Q: What is the target, and where does the binder sit?

A: It is a bacterial deoxyribose-phosphate aldolase. The binder, a nanobody, is modelled against a mostly helical surface that mixes nonpolar and charged side chains. All structures and effects here come from computation, and none has been measured.

Q: The target sequence is: MKQDDIAKYIDHTVLAANATRDKIEQICKEADQYKFASVCVNSCWVSLCAKLLEKSEVKVCTVVGFPLGAMSSESKAYEAKKAVLAGADEVDMVINIGYLKNHDDDLVQDDITMVKAASGKATLKVIIETCLLNDEEKVRACRLAKASGADYVKTSTGFSTGGATVEDIKLMRKTVGPELGVKASGGVRTYADARAMVDAGATRIGASAGIAIVEGQHGAH

The starting nanobody is: QVQLQESGGGLVQAGGSLRLSCTASGRTDSIGAVGWFRQAPGKEREFVATVVLIIDYTDYADSVKGRFTISRDNAKNTVYLQMNSLKPEDTAVYYCAAQLSGEVRLREGYDYWGQGTQVTVSS

Co-folded model of the target and the binder:
Amino acid sequence: MKQDDIAKYIDHTVLAANATRDKIEQICKEADQYKFASVCVNSCWVSLCAKLLEKSEVKVCTVVGFPLGAMSSESKAYEAKKAVLAGADEVDMVINIGYLKNHDDDLVQDDITMVKAASGKATLKVIIETCLLNDEEKVRACRLAKASGADYVKTSTGFSTGGATVEDIKLMRKTVGPELGVKASGGVRTYADARAMVDAGATRIGASAGIAIVEGQHGAH
Amino acid sequence: QVQLQESGGGLVQAGGSLRLSCTASGRTDSIGAVGWFRQAPGKEREFVATVVLIIDYTDYADSVKGRFTISRDNAKNTVYLQMNSLKPEDTAVYYCAAQLSGEVRLREGYDYWGQGTQVTVSS
Repeated sequence: MKQDDIAKYIDHTVLAANATRDKIEQICKEADQYKFASVCVNSCWVSLCAKLLEKSEVKVCTVVGFPLGAMSSESKAYEAKKAVLAGADEVDMVINIGYLKNHDDDLVQDDITMVKAASGKATLKVIIETCLLNDEEKVRACRLAKASGADYVKTSTGFSTGGATVEDIKLMRKTVGPELGVKASGGVRTYADARAMVDAGATRIGASAGIAIVEGQHGAH
Repeated sequence: QVQLQESGGGLVQAGGSLRLSCTASGRTDSIGAVGWFRQAPGKEREFVATVVLIIDYTDYADSVKGRFTISRDNAKNTVYLQMNSLKPEDTAVYYCAAQLSGEVRLREGYDYWGQGTQVTVSS
């Protein structure tokens, strides 16, 4: 019987442009207290998080090419390289959506391959931004990400018009098979939301409401 | 605005080694990747190896993996191709090529080319 403590799925996220040092310190303290899988922060905060979580099992996750994915591949790869050198354990990149829609699949793969190479041993998650894609594009993005060495496919930046859906998680899980990671993000606010995504095939949840999610698992009825 | 000059070609016996050099001049700070390609008589030009400069990522054609190594000396604006365990089928004109920063694709889309250097591997 599997006992799923929802906290172990959560990347405790702060990606607001106006986040200050105090907010980052708070997020790290909360993640350590609740035993979340990671904190997820913009790359300028990675070294601070790595220092604060040095004695913790909580991982440091960052984003690169975020949120638009339309940066040059070298720029995304360099951001990933510097973030890993600064202590990131996990890197969430955004796919080049325009290249995908153009059917420039070789460019989509090169982009991911360069970021994967620059990320070294760090876990690589590829955000496909499902709200901007039709089902064929979602499938093709996931196949290209898997072929290029991604460890996860991830639904959403949280900065566009939509977030994770159960239907998209099921499609992504079906596409990548049973072993690759699937991360649901964007709009996951309650325990019921998070549990639905896990039941659909997600193995990670990106959320700013991680405490509320965990307390909903344990809370009143 | 980027010029490339190869050197180091020549005749070598099978099993031997050779090191090619590609020296860049002009707007060298605009180079994002340097690659090596080769063309044997009657064949299409084919990819050999590349290095993406800002991240030091290298990629190799399957036919040369384990035998060829791309490296560089930034102070000299030079990229090297060390070719070991050479075979007669490695005989070709070898070209270095460059892509500008922001335009890097791993095996395609090279816009600046050298004149080539002959490598001949005798049996």

How do they meet?

A: Numbering runs sequentially along each chain, with no antibody scheme. The nanobody's CDR2 loop lies against target E74, A77, Y78, M114, A117 and A118, while CDR3 reaches target E74, D106, L107, D110, T113 and M114. Every swap is in the nanobody, and each mutant is compared with the baseline, the best design so far.

Q: What does V to T at position 104, in CDR3, do?

A: The predicted effect is negative. V104 rests against target E74 and M114, and the mutant cannot be placed reliably. Threonine has a similar shape but trades a methyl for a hydroxyl, which suggests this spot prefers a nonpolar side chain.

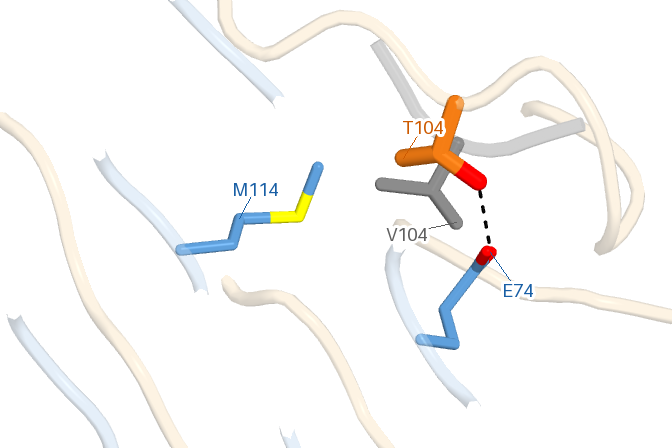
V to T at position 104, with the old side chain gray, the new one orange and target E74 and M114 blue. These views use one predicted model apiece and draw its polar contacts as dashes; the text goes by what most predictions agree on, which may be fewer bonds.

Q: What about Y to F at position 57 in CDR2, with S to R at 101 and L to N at 106 in CDR3?

A: Together they have a strongly negative predicted effect. In the baseline, Y57 touches target A117, S101 grazes target E74, and L106 lies across target D110, T113 and M114. The mutant has no dependable pose. Losing leucine's nonpolar surface may contribute, but the swaps cannot be separated.

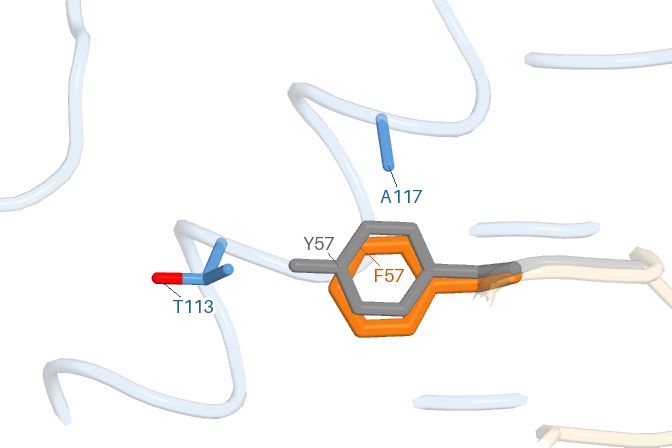
Y to F at position 57, overlaid on the baseline pose beside target T113 and A117.

Q: And S to P at position 101 alone?

A: The predicted effect is strongly negative. Serine only brushes target E74, yet with proline the binding arrangement becomes uncertain. Proline restricts the backbone and lacks an amide hydrogen, so it may distort CDR3.

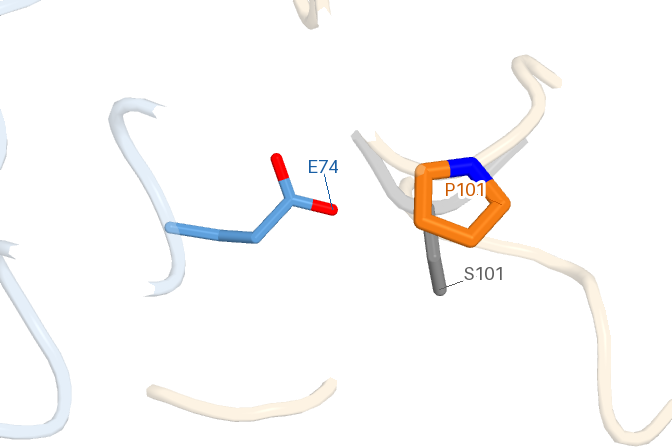
S to P at position 101, near target E74.

Q: How do V to I at position 52 and I to V at 55, both in CDR2, fare with V to S at 104?

A: The prediction is negative by a wide margin. In the baseline, V52 meets target M114, I55 meets target A77 and A118, and V104 meets target E74 and M114. No trustworthy pose emerges for the mutant. Two swaps remove nonpolar surface, a plausible cost, though none can be blamed individually.

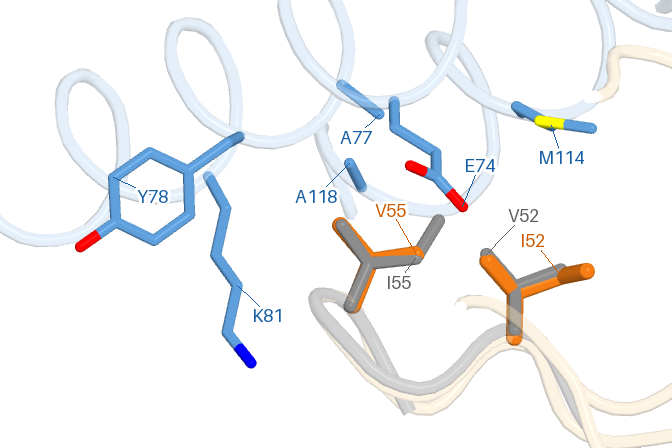
I to V at position 55 and V to I at 52, with target A77, M114 and A118.

Q: What of G to R at position 32 in CDR1, I to W at 54 in CDR2 and G to K at 102 in CDR3?

A: This mutant has a large negative predicted effect. Beforehand, G32 skims target E74, I54 sits against target E74 and Y78, and G102 makes a backbone hydrogen bond to target E74. Each swap adds bulk, so crowding is possible, but the mutant's placement is too uncertain to tell.

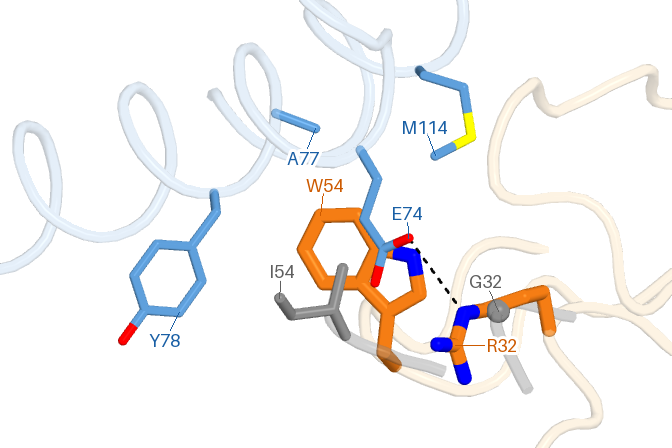
I to W at position 54 and G to R at 32, with target E74 and Y78.

Q: What comes of I to L at position 31 in CDR1, Y to W at 57 and L to I at 106?

A: The predicted effect is positive, and this mutant becomes the baseline. Position 31 has no lasting target contact either way. The larger W57 ring reaches target T113 as well as A117. I106 still covers target D110, T113 and M114, though the backbone hydrogen bond to D110 goes. Nanobody I55 also gains packing and a backbone hydrogen bond with target K81. This mutant alone cannot show which swap helps.

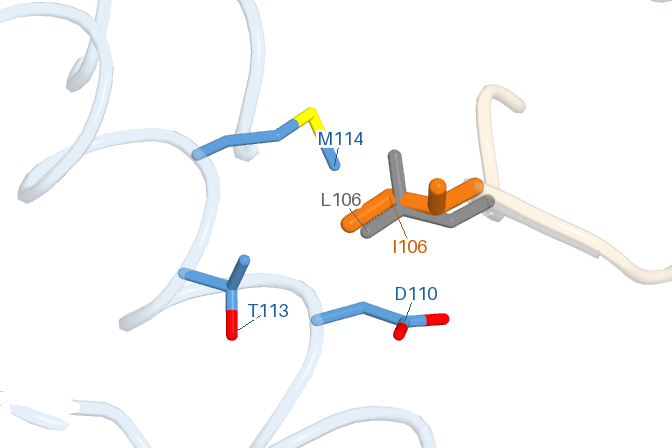
L to I at position 106, with target D110, T113 and M114.

Q: What does V to I at position 52 do by itself?

A: Its predicted effect is positive, so it is carried forward. On this baseline, either residue only grazes target M114, but nanobody I106 regains the backbone hydrogen bond to target D110. The extra carbon may act indirectly, by adjusting how the loops sit.

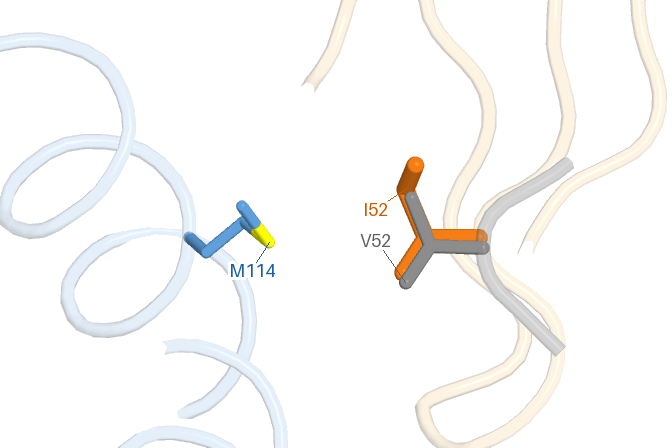
V to I at position 52, near target M114.

Q: And E to T at position 108, in CDR3?

A: The swap has a positive predicted effect and joins the baseline. Neither residue contacts the target consistently, and nanobody R105 loses a salt bridge it has formed with target D110, so the contacts do not explain the gain. Removing a negative charge near an acidic patch might help.

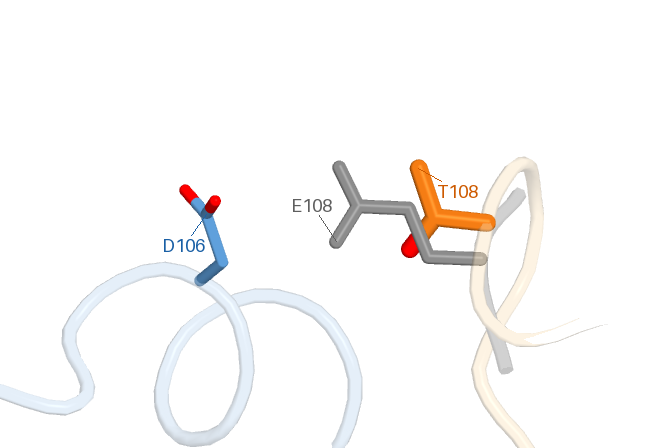
E to T at position 108, with target D106.

Q: How does I to W at position 54 fare on its own?

A: The effect is predicted to be strongly negative. Isoleucine fits against target E74 and Y78, whereas tryptophan hardly meets them. Nanobody E103 picks up target L107, but nanobody I55 loses its packing against target K81 and A118. The ring seems too bulky and may displace CDR2.

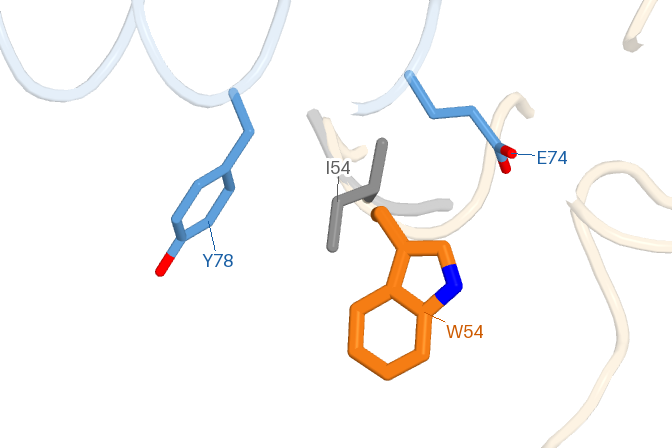
I to W at position 54, beside target E74 and Y78.

Q: What about I to F at position 55?

A: A large negative effect is predicted. I55 nestles against target A77, K81 and A118, with a backbone hydrogen bond to K81. Phenylalanine keeps both alanines and adds target A117, and nanobody I52 settles against target M114, but both interactions with target K81 disappear. The ring probably seats the loop differently.

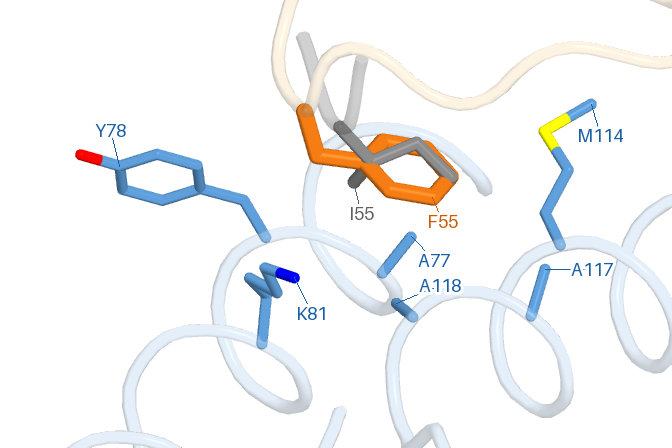
I to F at position 55, with target A77, K81, A117 and A118.

Q: What happens with W to Y at position 57, S to A at 101 and I to L at 106?

A: Their combined predicted effect is strongly negative. Y57 retains target A117, but alanine cannot make the hydrogen bond that S101 now forms with target E74. L106 still touches target D110 and T113, yet loses target M114 and the backbone bond to D110, while nanobody I52 gains contact with M114. Any of these losses could matter.

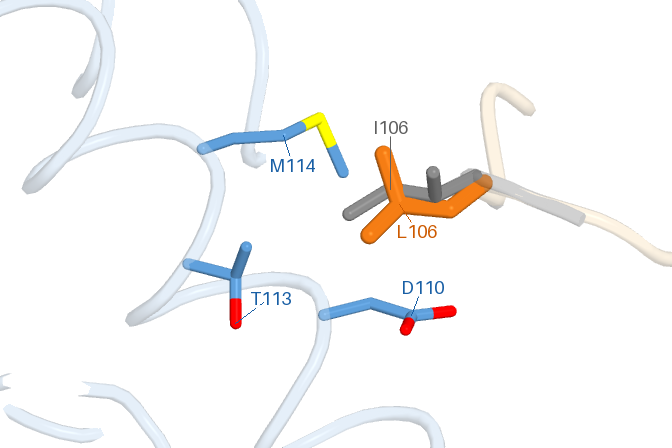
I to L at position 106 in the triple mutant, with target D110, T113 and M114.

Q: And I to L at position 106 alone?

A: Even alone, its predicted effect is strongly negative. Leucine covers target D110, T113 and M114 as isoleucine does, and nanobody I52 gains packing against M114, but the backbone bond to D110 is lost. Isoleucine branches closer to the backbone, which may hold this loop in a more suitable shape.

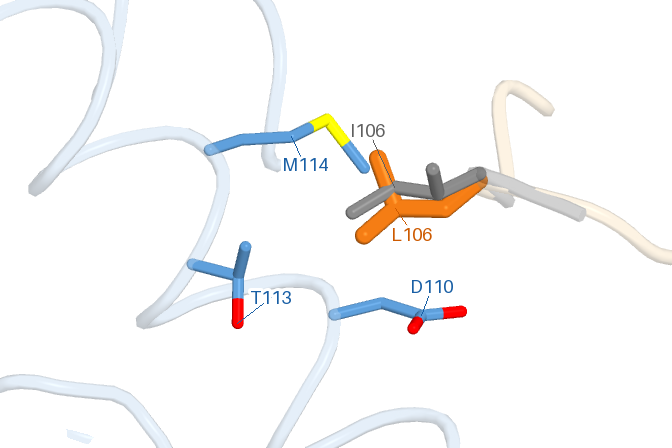
I to L at position 106 alone, with target D110, T113 and M114.

Q: Suppose I to L at position 106 comes with S to L at 101 and E to G at 103, all in CDR3?

A: The prediction is again strongly negative. L101 gives up serine's hydrogen bond to target E74. E103 only brushes target E74 and Y99, whereas in the mutant both G103 and V104 form backbone hydrogen bonds to E74. L106 keeps isoleucine's contacts, including the bond to target D110, so that bond is evidently not enough. The contacts do not fully explain the drop.

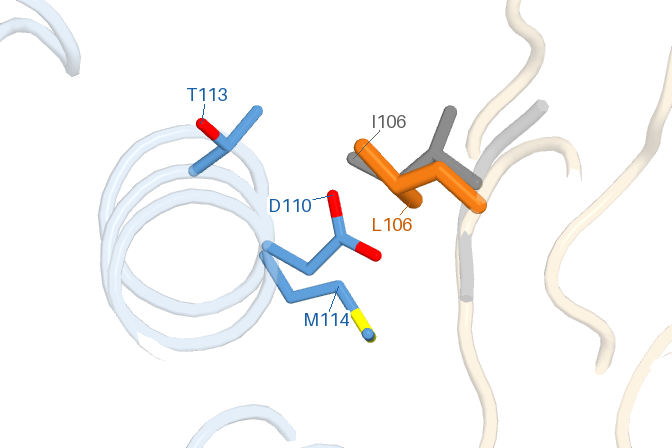
I to L at position 106 in this mutant, beside target D110, T113 and M114.

Q: What does V to S at position 104 do by itself?

A: It has a negative predicted effect. Serine makes a hydrogen bond to the backbone of target S73 but loses valine's packing against target E74 and M114. As with threonine, a hydroxyl appears to be a poor substitute for nonpolar contact.

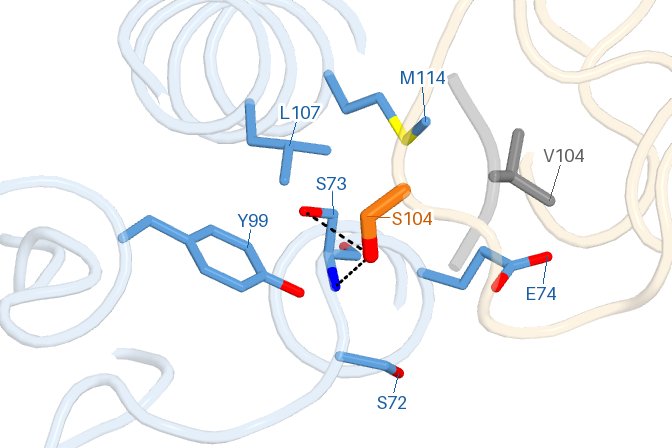
V to S at position 104, with target S73, E74 and M114.

Q: How about I to V at position 54, I to T at 55 and D to N at 56, all in CDR2?

A: The predicted effect is negative, and large. V54 still meets target E74 and Y78. T55 keeps target A77 and K81, backbone bond included, but loses target A118. N56 lacks aspartate's faint contact with target K81. A smaller nonpolar surface may be responsible, though no swap is isolated.

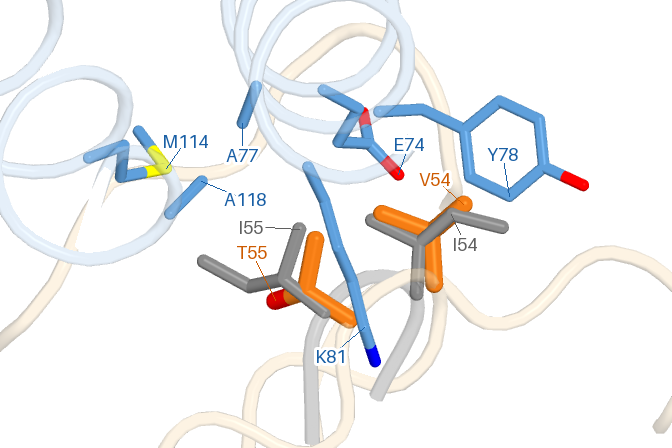
I to T at position 55 and I to V at 54, with target E74, A77, Y78, K81 and A118.

Q: And I to F at position 54, with S to Y at 101 and R to F at 105 in CDR3?

A: These give a strongly negative predicted effect. In the baseline, I54 meets target E74 and Y78, S101 bonds to target E74, and R105 leans on target L107. The mutant cannot be positioned with confidence. The rings may crowd the interface, but their separate roles are unknown.

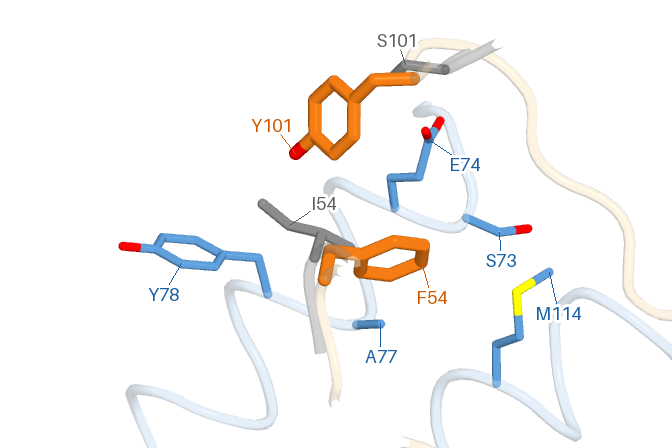
I to F at position 54 and S to Y at 101, with target E74 and Y78.

Q: Which design is best overall?

A: It carries I to L at position 31, V to I at 52, Y to W at 57, L to I at 106 and E to T at 108. Relative to the start, the predicted effect is strongly positive, and the interface is modelled with confidence.

Its sequence is: QVQLQESGGGLVQAGGSLRLSCTASGRTDSLGAVGWFRQAPGKEREFVATVILIIDWTDYADSVKGRFTISRDNAKNTVYLQMNSLKPEDTAVYYCAAQLSGEVRIRTGYDYWGQGTQVTVSS

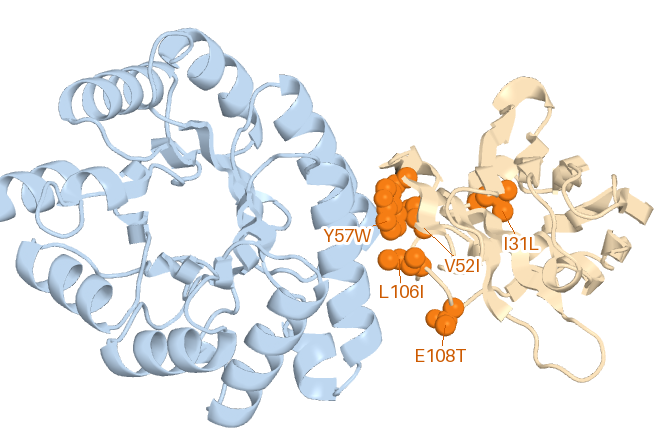
The final complex, with the target pale blue, the nanobody pale orange and side chains that differ from the start as orange spheres.

Q: What does this target want from a binder?

A: The predictions favor compact, branched, nonpolar side chains: I54 against target E74 and Y78, I55 against target A77, K81 and A118, V104 against target E74 and M114, and I106 against target D110, T113 and M114. Around them, W57 covers target A117 and R105 rests on target L107. Small S101 and G102 supply hydrogen bonds to target E74, while I55 and I106 make backbone bonds to target K81 and D110, respectively. Nanobody I52 and T108 are favored despite little or no direct contact.

The predictions disfavor aromatic rings at nanobody positions 54 and 55, hydroxyl side chains at 104, proline at 101 and even leucine in place of isoleucine at 106.